The target is 3-hydroxyacyl-[acyl-carrier-protein] dehydratase from Sphingobacterium.

Target sequence: MVLADFYTIHNSQVREDGKYLMEIGIHPDHPIFNGHFPGRPVTPGVCMLQIIKNITEDLLRTKLRMRSAKNIRFYAIIDPSVHSMLTLELAVQETETIQIKANCSFDDTLALKMELNFCRTYPVV

Starting nanobody, numbered sequentially along the chain: QVQLQESGGGLVQAGGSLRLSCAVSGITVEDAFMYWYRQAPGKQRELVAIIIVDDFTFYADSAKGRFTISRDNTKNTVYLQMDNLKPEDTAVYYCNAIGDSGNYWGQGTQVTVSS

This is the structural model for those sequences.
């Protein structure tokens, strides 16, 4: 699983409205944060996309291929050296495809929103 | 050890095109998040383009419609096709790889667009 050593899921629950809430710890000492040219990382947004894909695959017990990512909004920098615990809220809708609306926050600060669309891959058959 | 080597930079007139290459060894580009960044003199490094697992791509607004990121998994190489270049595209362009084993950077290639 891509990025398996990057994060830990500490808690997960399903809300009464059917949304999933998860507490995720990002490992600030992970080698992925080492770089030859220090600068503003864009890595957390793409890493969060992969984390959401991994979580969705686990929730649905199937492999997924991403079809689209829309309405990506970055509201705050996710710096795991300062804030390593994130709250992820996922609204999952299954039709012919799998639509995800995701919000990521820390300390009640909204950091990221995105809408993802996946399709199932073989080996569901 | 992981190595990223950029090439294809140079001097080009405005409106021209360049294709940058990033040859990768030590990791498989198919399994990694591959990025192009650029840094102009006196400016902060900024994202240009991303290609992730499943070949899904993202572009910065300044690159959208003019630049195309792609990869050739058989050559373990990532490309940035840059069309309709402008003087403001002048920068050092960096390849970046993020995978399970770490975050790796190339040394950069200079792109200079003359007006």
């Amino acid at each position: 699983m891509v990025l398996a050593d990057f994060y830990t899921i500490h808690n997960s629950q399903v809300r009464e409205d059917g949304k999933y809430l998860m507490e995720i710890g990002i490992h600030p000492d992970h080698p992925i944060f080492n770089g030859h040219f220090p600068g503003r990382p864009v890595t957390p947004g793409v890493c969060m996309l992969q984390i959401i894909k991994n979580i969705t695959e686990d929730l649905l017990r199937t492999k997924l291929r991403m079809r689209s990512a829309k309405n990506i909004r970055f509201y705050a920098i996710i710096d795991p050296s300062v804030h390593s615990m994130l709250t992820l809220e996922l609204a999952v809708q299954e039709t012919e495809t799998i639509q995800i609306k995701a919000n990521c926050s820390f300390d009640d600060t909204l950091a990221l929103k995105m809408e993802l669309n996946f399709c199932r891959t073989y080996p569901v058959v | 050890q992981v190595q990223l080597q950029e090439s294809g930079g140079g001097l080009v007139q405005a409106g021209g095109s360049l294709r940058l290459s990033c040859a990768v060894s030590g990791i498989t580009v198919e399994d990694a998040f591959m990025y192009w960044y650029r840094q102009a003199p006196g400016k902060q490094r900024e994202l240009v383009a991303i290609i992730i697992v499943d070949d899904f791509t993202f572009y910065a607004d300044s690159a959208k419609g003019r630049f195309t990121i792609s990869r050739d998994n058989t050559k373990n190489t990532v490309y940035l096709q840059m069309d309709n270049l402008k003087p403001e595209d002048t920068a050092v362009y960096y390849c970046n790889a993020i995978g399970d084993s770490g975050n790796y950077w190339g040394q950069g290639t200079q792109v200079t667009v003359s007006s």

All structures and binding outcomes here were computed rather than measured.

## Round 1

With histidine in place of Phe33, aspartate in place of Ile50, methionine in place of Phe56 and tyrosine in place of Asp100 in the nanobody, the parent sequence remained the better predicted binder. Binder Phe33 and Ile50 had both rested on target Val46, Phe56 had lain along the target strand from Met66 to Ala69, and Asp100 had hydrogen-bonded to the backbone of target Leu3. The variant could not be placed reliably. A charge beside the hydrophobic valine was one possible cost.

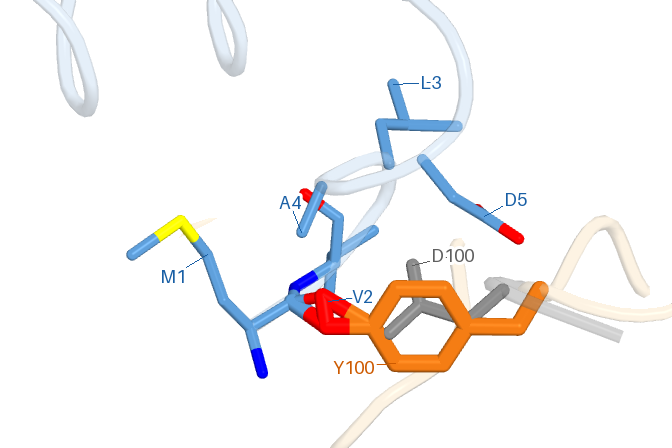
Tyrosine in place of binder Asp100, with the old side chain gray, the new one orange and target Met1 to Asp5 blue. Each close-up shows one of several predicted models, with close polar atoms joined by dashes; a bond that most other predictions lack is treated as absent in the text.

## Round 2

For isoleucine in place of Phe33 and tryptophan in place of Phe56, binding was expected to fall. In CDR1, the ring of Phe33 had met target Leu3, Val46 and Gln50. A branched side chain may have fitted there poorly, or tryptophan may have crowded the target strand, but no dependable complex emerged to distinguish these explanations.

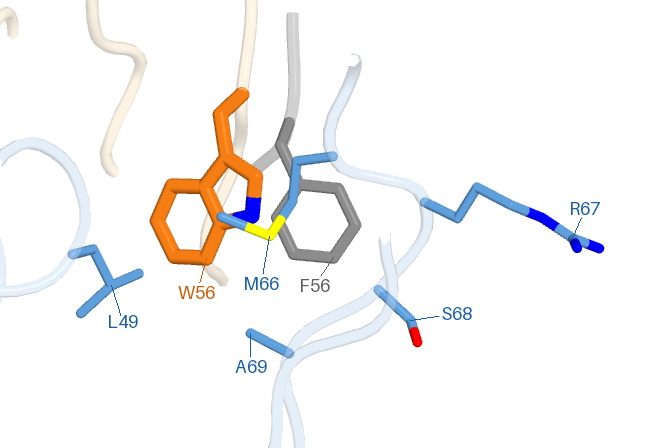
Tryptophan in place of binder Phe56, beside target Leu49 and Met66 to Ala69.

## Round 3

With leucine in place of Phe56 and methionine in place of Ile98, the binder was predicted to hold the target far more firmly. In CDR2, Leu56 kept contact with target Met66 and Ser68 while giving up Arg67 and Ala69. In CDR3, Met98 kept target Ile32 and also reached Thr43. Binder Phe33 gained contact with target Cys47, and binder Asp54 gained a backbone hydrogen bond to target Arg65.

The smaller leucine may have let CDR2 settle against the strand, while the flexible methionine offered extra reach. Their contributions could not be separated, and both entered the parent sequence.

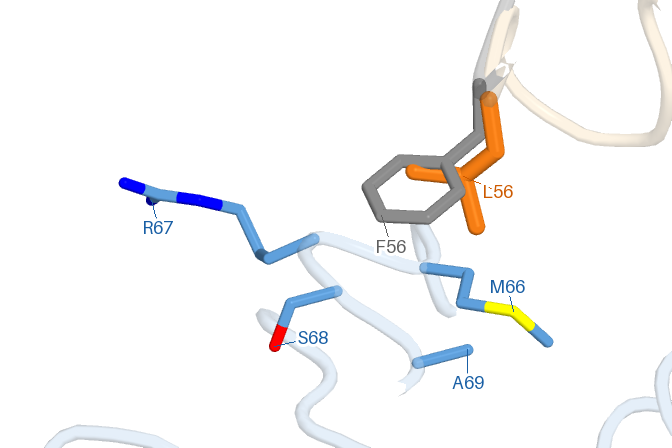
Leucine in place of binder Phe56, beside target Met66 to Ala69.

## Round 4

Leucine in place of Phe58, threonine in place of Asn96, aspartate in place of Gly99 and serine in place of Asn103 amounted to a predicted improvement. Whereas Asn103 had leaned on target Phe37, Ser103 hydrogen-bonded to the backbone of target Ile32 and sat against Gly35, suggesting that a short polar side chain suited this spot.

Leu58 only grazed target Leu49 and Ala69, where phenylalanine had packed against Leu49 and Ile72. Binder position 96 still made no steady contact, and 99 stayed marginal. Binder Tyr35 picked up target Val46 as binder Ile52 lost it, and Met98 added target His36. All four replacements were carried forward, with the credit undivided.

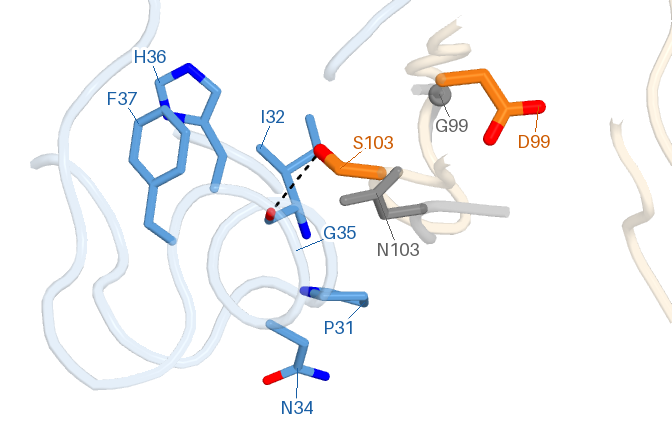
Serine in place of binder Asn103 and aspartate in place of Gly99, near target Pro31, Ile32 and Asn34 to Phe37.

## Round 5

The pairing of tryptophan in place of Phe33 and tyrosine in place of Asp100 fell far short of the parent sequence in the prediction. Phe33 had covered target Val46 and Gln50, while Asp100 had touched target Val2 and bonded to the Leu3 backbone. The variant had no trustworthy binding position, perhaps because these neighbouring sites lacked room for larger rings.

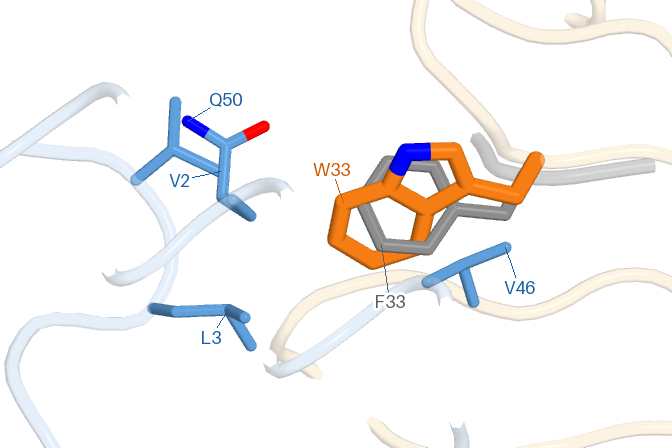
Tryptophan in place of binder Phe33, among target Val2, Leu3, Val46 and Gln50.

## Round 6

Serine in place of Ile52 and proline in place of Leu58 left the parent sequence much the better predicted binder. Ile52 had only brushed target Val46 and Met66, and Leu58 target Leu49 and Ala69, so lost contacts hardly explained the result. Proline restricts the backbone and lacks an amide hydrogen, and may have distorted CDR2.

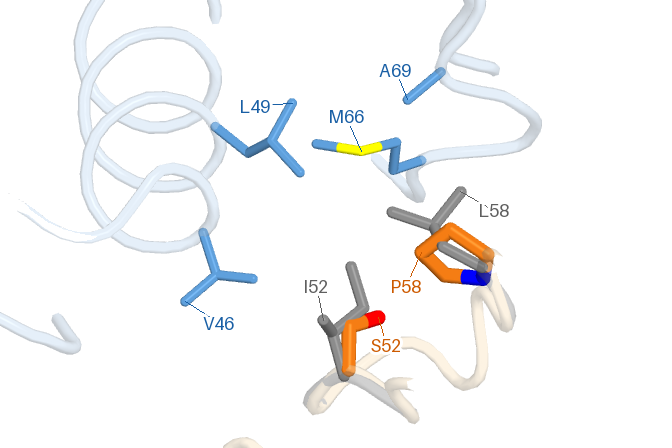
Proline in place of binder Leu58 and serine in place of Ile52, overlaid on the parent pose near target Val46, Leu49, Met66 and Ala69.

## Round 7

For isoleucine in place of Tyr35 and threonine in place of Asp54, binding was expected to drop sharply. Tyr35 had rested on target Val46. Asp54 had formed a salt bridge with target Lys53 and hydrogen bonds with Arg65 and the Met66 backbone. The new contacts were uncertain, but neutral threonine could not supply that charge pairing, a plausible part of the loss.

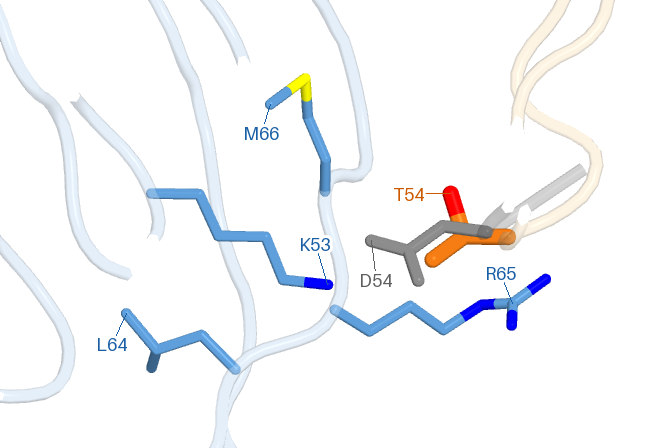
Threonine in place of binder Asp54, overlaid on the parent pose beside target Lys53 and Leu64 to Met66.

## Round 8

With leucine in place of Phe33, alanine in place of Leu58, serine in place of Asp99 and threonine in place of Ser101, the modelled hold on the target was far weaker. Of these residues, only Phe33 had made substantial contact, with target Val46 and Gln50. Losing its flat ring was therefore a reasonable suspect, although the variant gave no reliable structure to check.

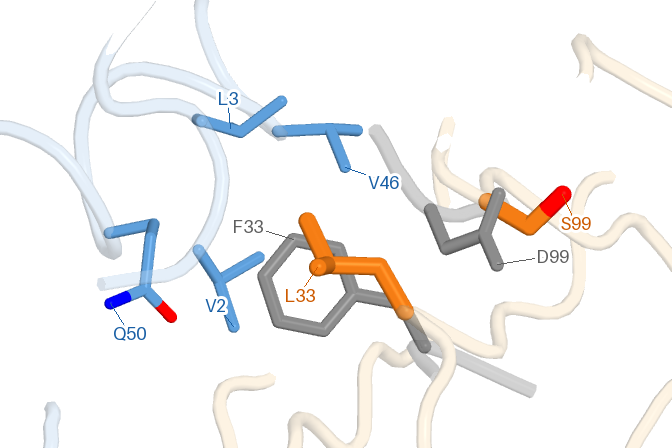
Leucine in place of binder Phe33 and serine in place of Asp99, with target Val2, Leu3, Val46 and Gln50.

## Round 9

Leucine in place of Asp54 and arginine in place of Ser101 were a large predicted setback. Leucine resembles aspartate in shape, but its side chain could neither pair with target Lys53 nor accept a hydrogen bond from Met66. Arginine also brought bulk and charge where serine had skimmed target Pro31. Either could have contributed, and the variant's placement stayed unresolved.

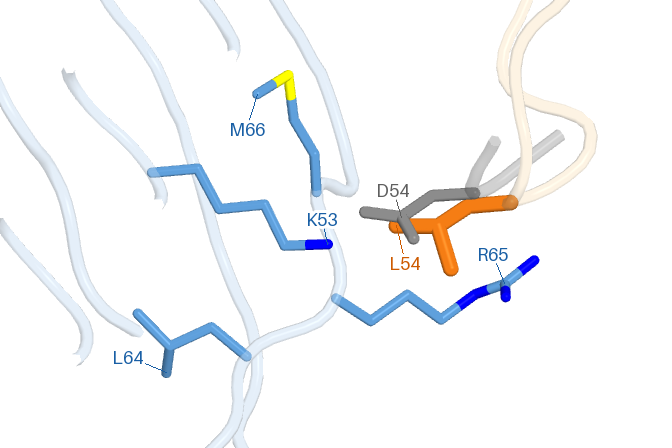
Leucine in place of binder Asp54, overlaid on the parent pose beside target Lys53 and Leu64 to Met66.

## Round 10

The combination of proline in place of Phe33 and tryptophan in place of Asp99 was computed to underperform the parent sequence by a wide margin. Proline removed the ring lying over target Val46 and may have bent CDR1. Tryptophan added bulk where aspartate had lightly met target His30 and Ile32. No convincing complex showed which mattered more.

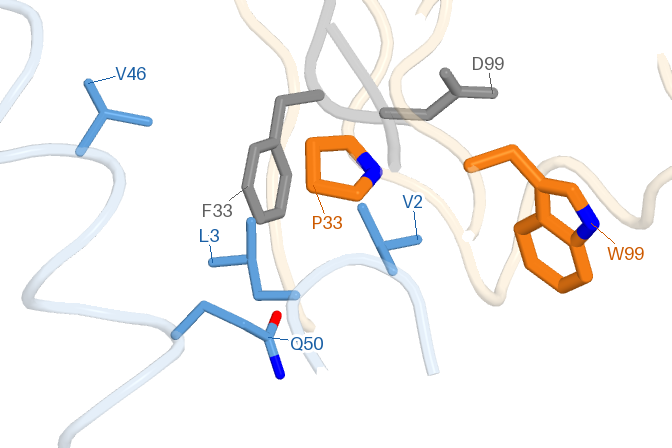
Proline in place of binder Phe33 and tryptophan in place of Asp99, with target Val2, Leu3, Val46 and Gln50.

## Round 11

Against methionine in place of Phe33 and isoleucine in place of Asp100, the parent sequence remained by far the better predicted binder. Methionine kept position 33 hydrophobic but lost the ring, and isoleucine had no side-chain oxygen to bond with the backbone of target Leu3. Although the new geometry was uncertain, hydrophobicity alone seemed insufficient for this pair.

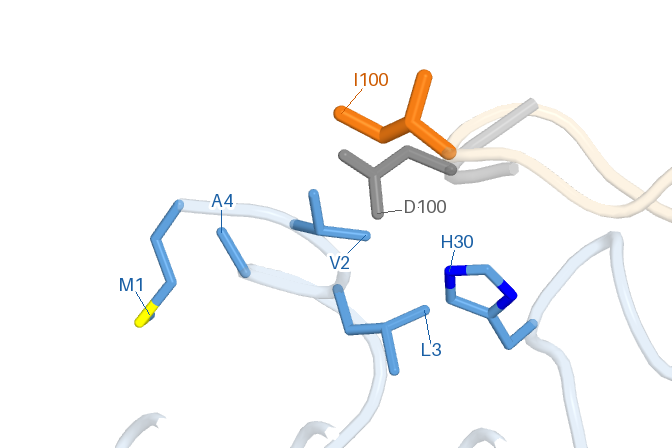
Isoleucine in place of binder Asp100, overlaid on the parent pose near target Met1 to Ala4 and His30.

## Round 12

For glutamate in place of Asp54 and asparagine in place of Asp100, binding was expected to weaken. Glu54 retained the salt bridge to target Lys53 and the packing on Arg65, but lost the hydrogen bonds to Arg65 and Met66. Asn100 bonded to target His30 and let go of Val2 and the Leu3 backbone.

These conservative replacements suggested that the salt bridge was not enough. Aspartate's short reach at 54, its charge at 100, or both probably helped engage the target's main chain.

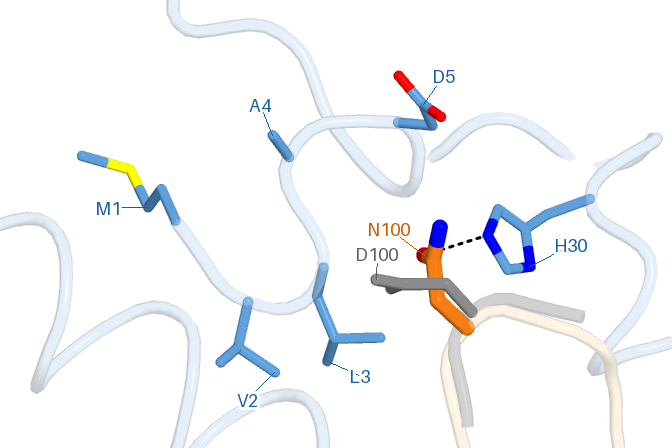
Asparagine in place of binder Asp100, near target Met1 to Asp5 and His30.

## Round 13

With tyrosine in place of each of Asp54, Asp55 and Asp100, and aspartate in place of Ser103, the binder was predicted to grip far less firmly. Asp55 had been peripheral, but the others had hydrogen-bonded to the target backbone at Met66, Leu3 and Ile32. Disturbing these CDR2 and CDR3 attachments together could explain why no clear binding arrangement appeared.

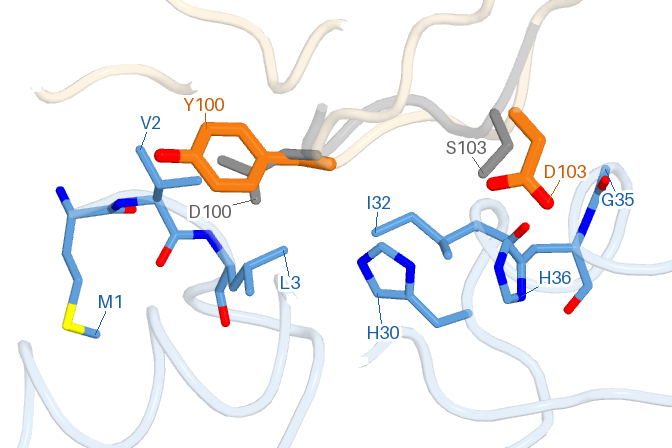
Tyrosine in place of binder Asp100 and aspartate in place of Ser103, overlaid on the parent pose near target Met1 to Leu3, His30, Ile32 and Gly35.

## Round 14

Glutamine in place of Leu56, threonine in place of Leu58, phenylalanine in place of Asp100 and threonine in place of Gly102 added up to a severe predicted setback. Positions 58 and 102 had scarcely met the target. Likelier costs, inferred without a dependable new structure, were the loss of leucine against target Met66 and Ser68 and of aspartate's bond to target Leu3.

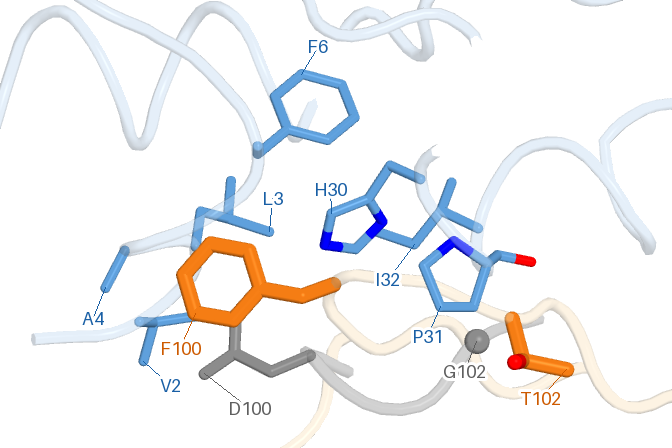
Phenylalanine in place of binder Asp100 and threonine in place of Gly102, overlaid on the parent pose near target Val2 to Ala4 and His30 to Ile32.

## Round 15

The pair of tyrosine in place of Leu58 and serine in place of Gly102 stood far below the parent sequence in predicted binding. Contacts did not explain this: Leu58 had merely grazed target Leu49 and Ala69, and Gly102 target Pro31 and Ile32. The variant could not be positioned with confidence, and glycine may have allowed a CDR3 turn that other residues disfavor.

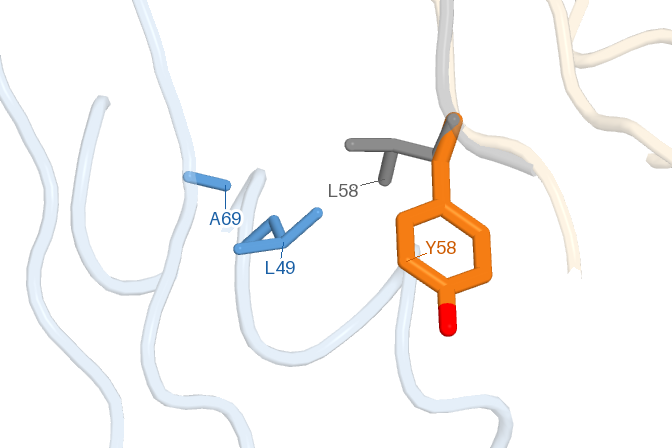
Tyrosine in place of binder Leu58, overlaid on the parent pose beside target Leu49 and Ala69.

## Round 16

With asparagine in place of Ile50 and histidine in place of Ser101, the variant was predicted to outperform the parent sequence. Neither new side chain directly explained the gain. Asn50 gave up isoleucine's contact with target Val46, and His101 only skimmed target Pro31, as serine had.

Elsewhere, binder Ile52 regained target Val46 and binder Val53 met target Leu49 and Gln50, while binder Phe33 left Gln50. CDR2 may thus have settled more favorably against this helix. Both replacements joined the parent sequence.

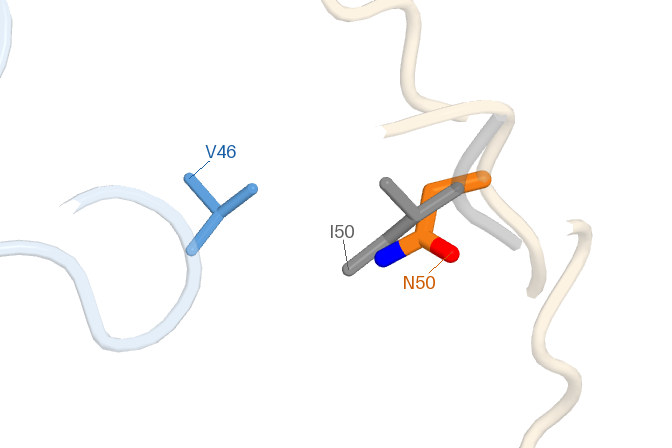
Asparagine in place of binder Ile50, near target Val46.

## Round 17

For threonine in place of Leu56 and alanine in place of Leu58, binding was expected to fall steeply. Leu56 had lain against target Met66, Ser68 and Ala69, with Leu58 just reaching target Ala69 and Ile72. The shorter side chains may have covered the strand too thinly, though their contacts could not be established.

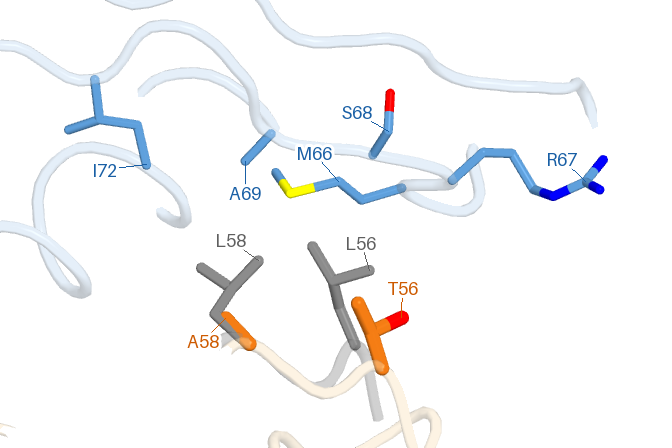
Threonine in place of binder Leu56 and alanine in place of Leu58, overlaid on the parent pose beside target Met66 to Ala69 and Ile72.

## Round 18

With tyrosine in place of Asp54 and glutamate in place of Asp100, the computed hold on the target was much weaker. Tyrosine removed the charge that had paired with target Lys53. Asp100 had touched target Met1 and hydrogen-bonded to the backbone of Val2 and Leu3, and glutamate may have been too long to do likewise. No reliable complex separated these effects, and the parent sequence stood.

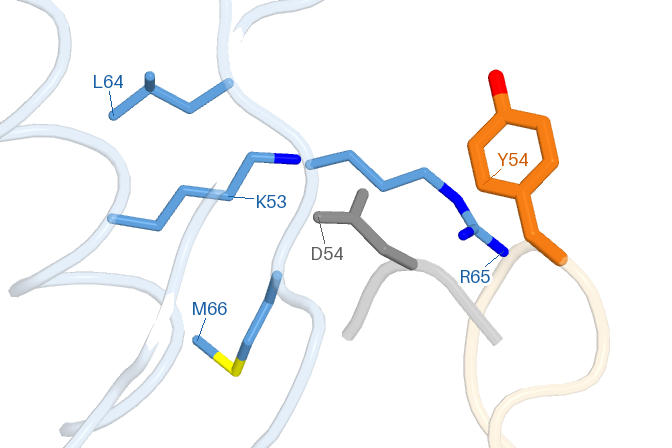
Tyrosine in place of binder Asp54, overlaid on the parent pose beside target Lys53 and Leu64 to Met66.

## The resulting design

The best design came from round 16 and was predicted to bind far better than the start, with a confidently modelled interface. It carried Asn50, Leu56, Leu58, Thr96, Met98, Asp99, His101 and Ser103.

Final sequence: QVQLQESGGGLVQAGGSLRLSCAVSGITVEDAFMYWYRQAPGKQRELVANIIVDDLTLYADSAKGRFTISRDNTKNTVYLQMDNLKPEDTAVYYCTAMDDHGSYWGQGTQVTVSS

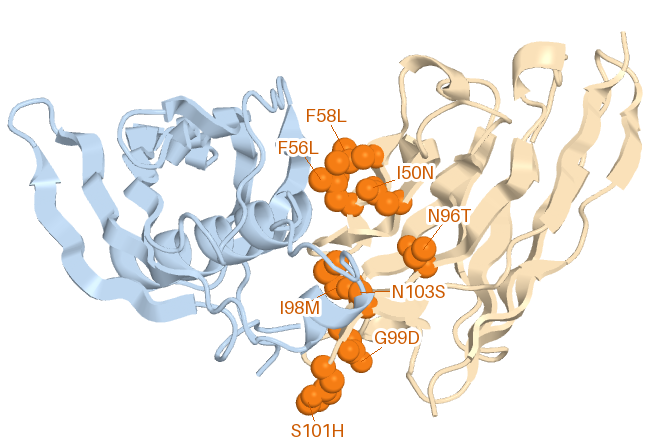
The whole final complex, with the target pale blue, the binder pale orange and side chains that differ from the start as orange spheres.

The predictions favored short polar side chains that engaged the target's backbone: binder Asp54 at target Met66, with a salt bridge to Lys53; binder Asp100 at target Val2 and Leu3; and binder Ser103 at target Ile32. They also favored hydrophobic cover for the target helix at Val46 to Gln50, supplied by binder Phe33, Tyr35, Ile52 and Val53. Leucine at binder position 56 suited the target strand around Met66, methionine at 98 reached target Ile32, His36 and Pro44, and framework Trp105, never varied, met target Gly35 and Phe37.

The predictions argued against replacing binder Phe33, Asp54 or Asp100, even conservatively. Sets that altered Gly102, put a polar residue at 56, or put alanine, threonine, proline or tyrosine at 58 also lost. Because no replacement was tested alone, each of these preferences remained an inference from combinations.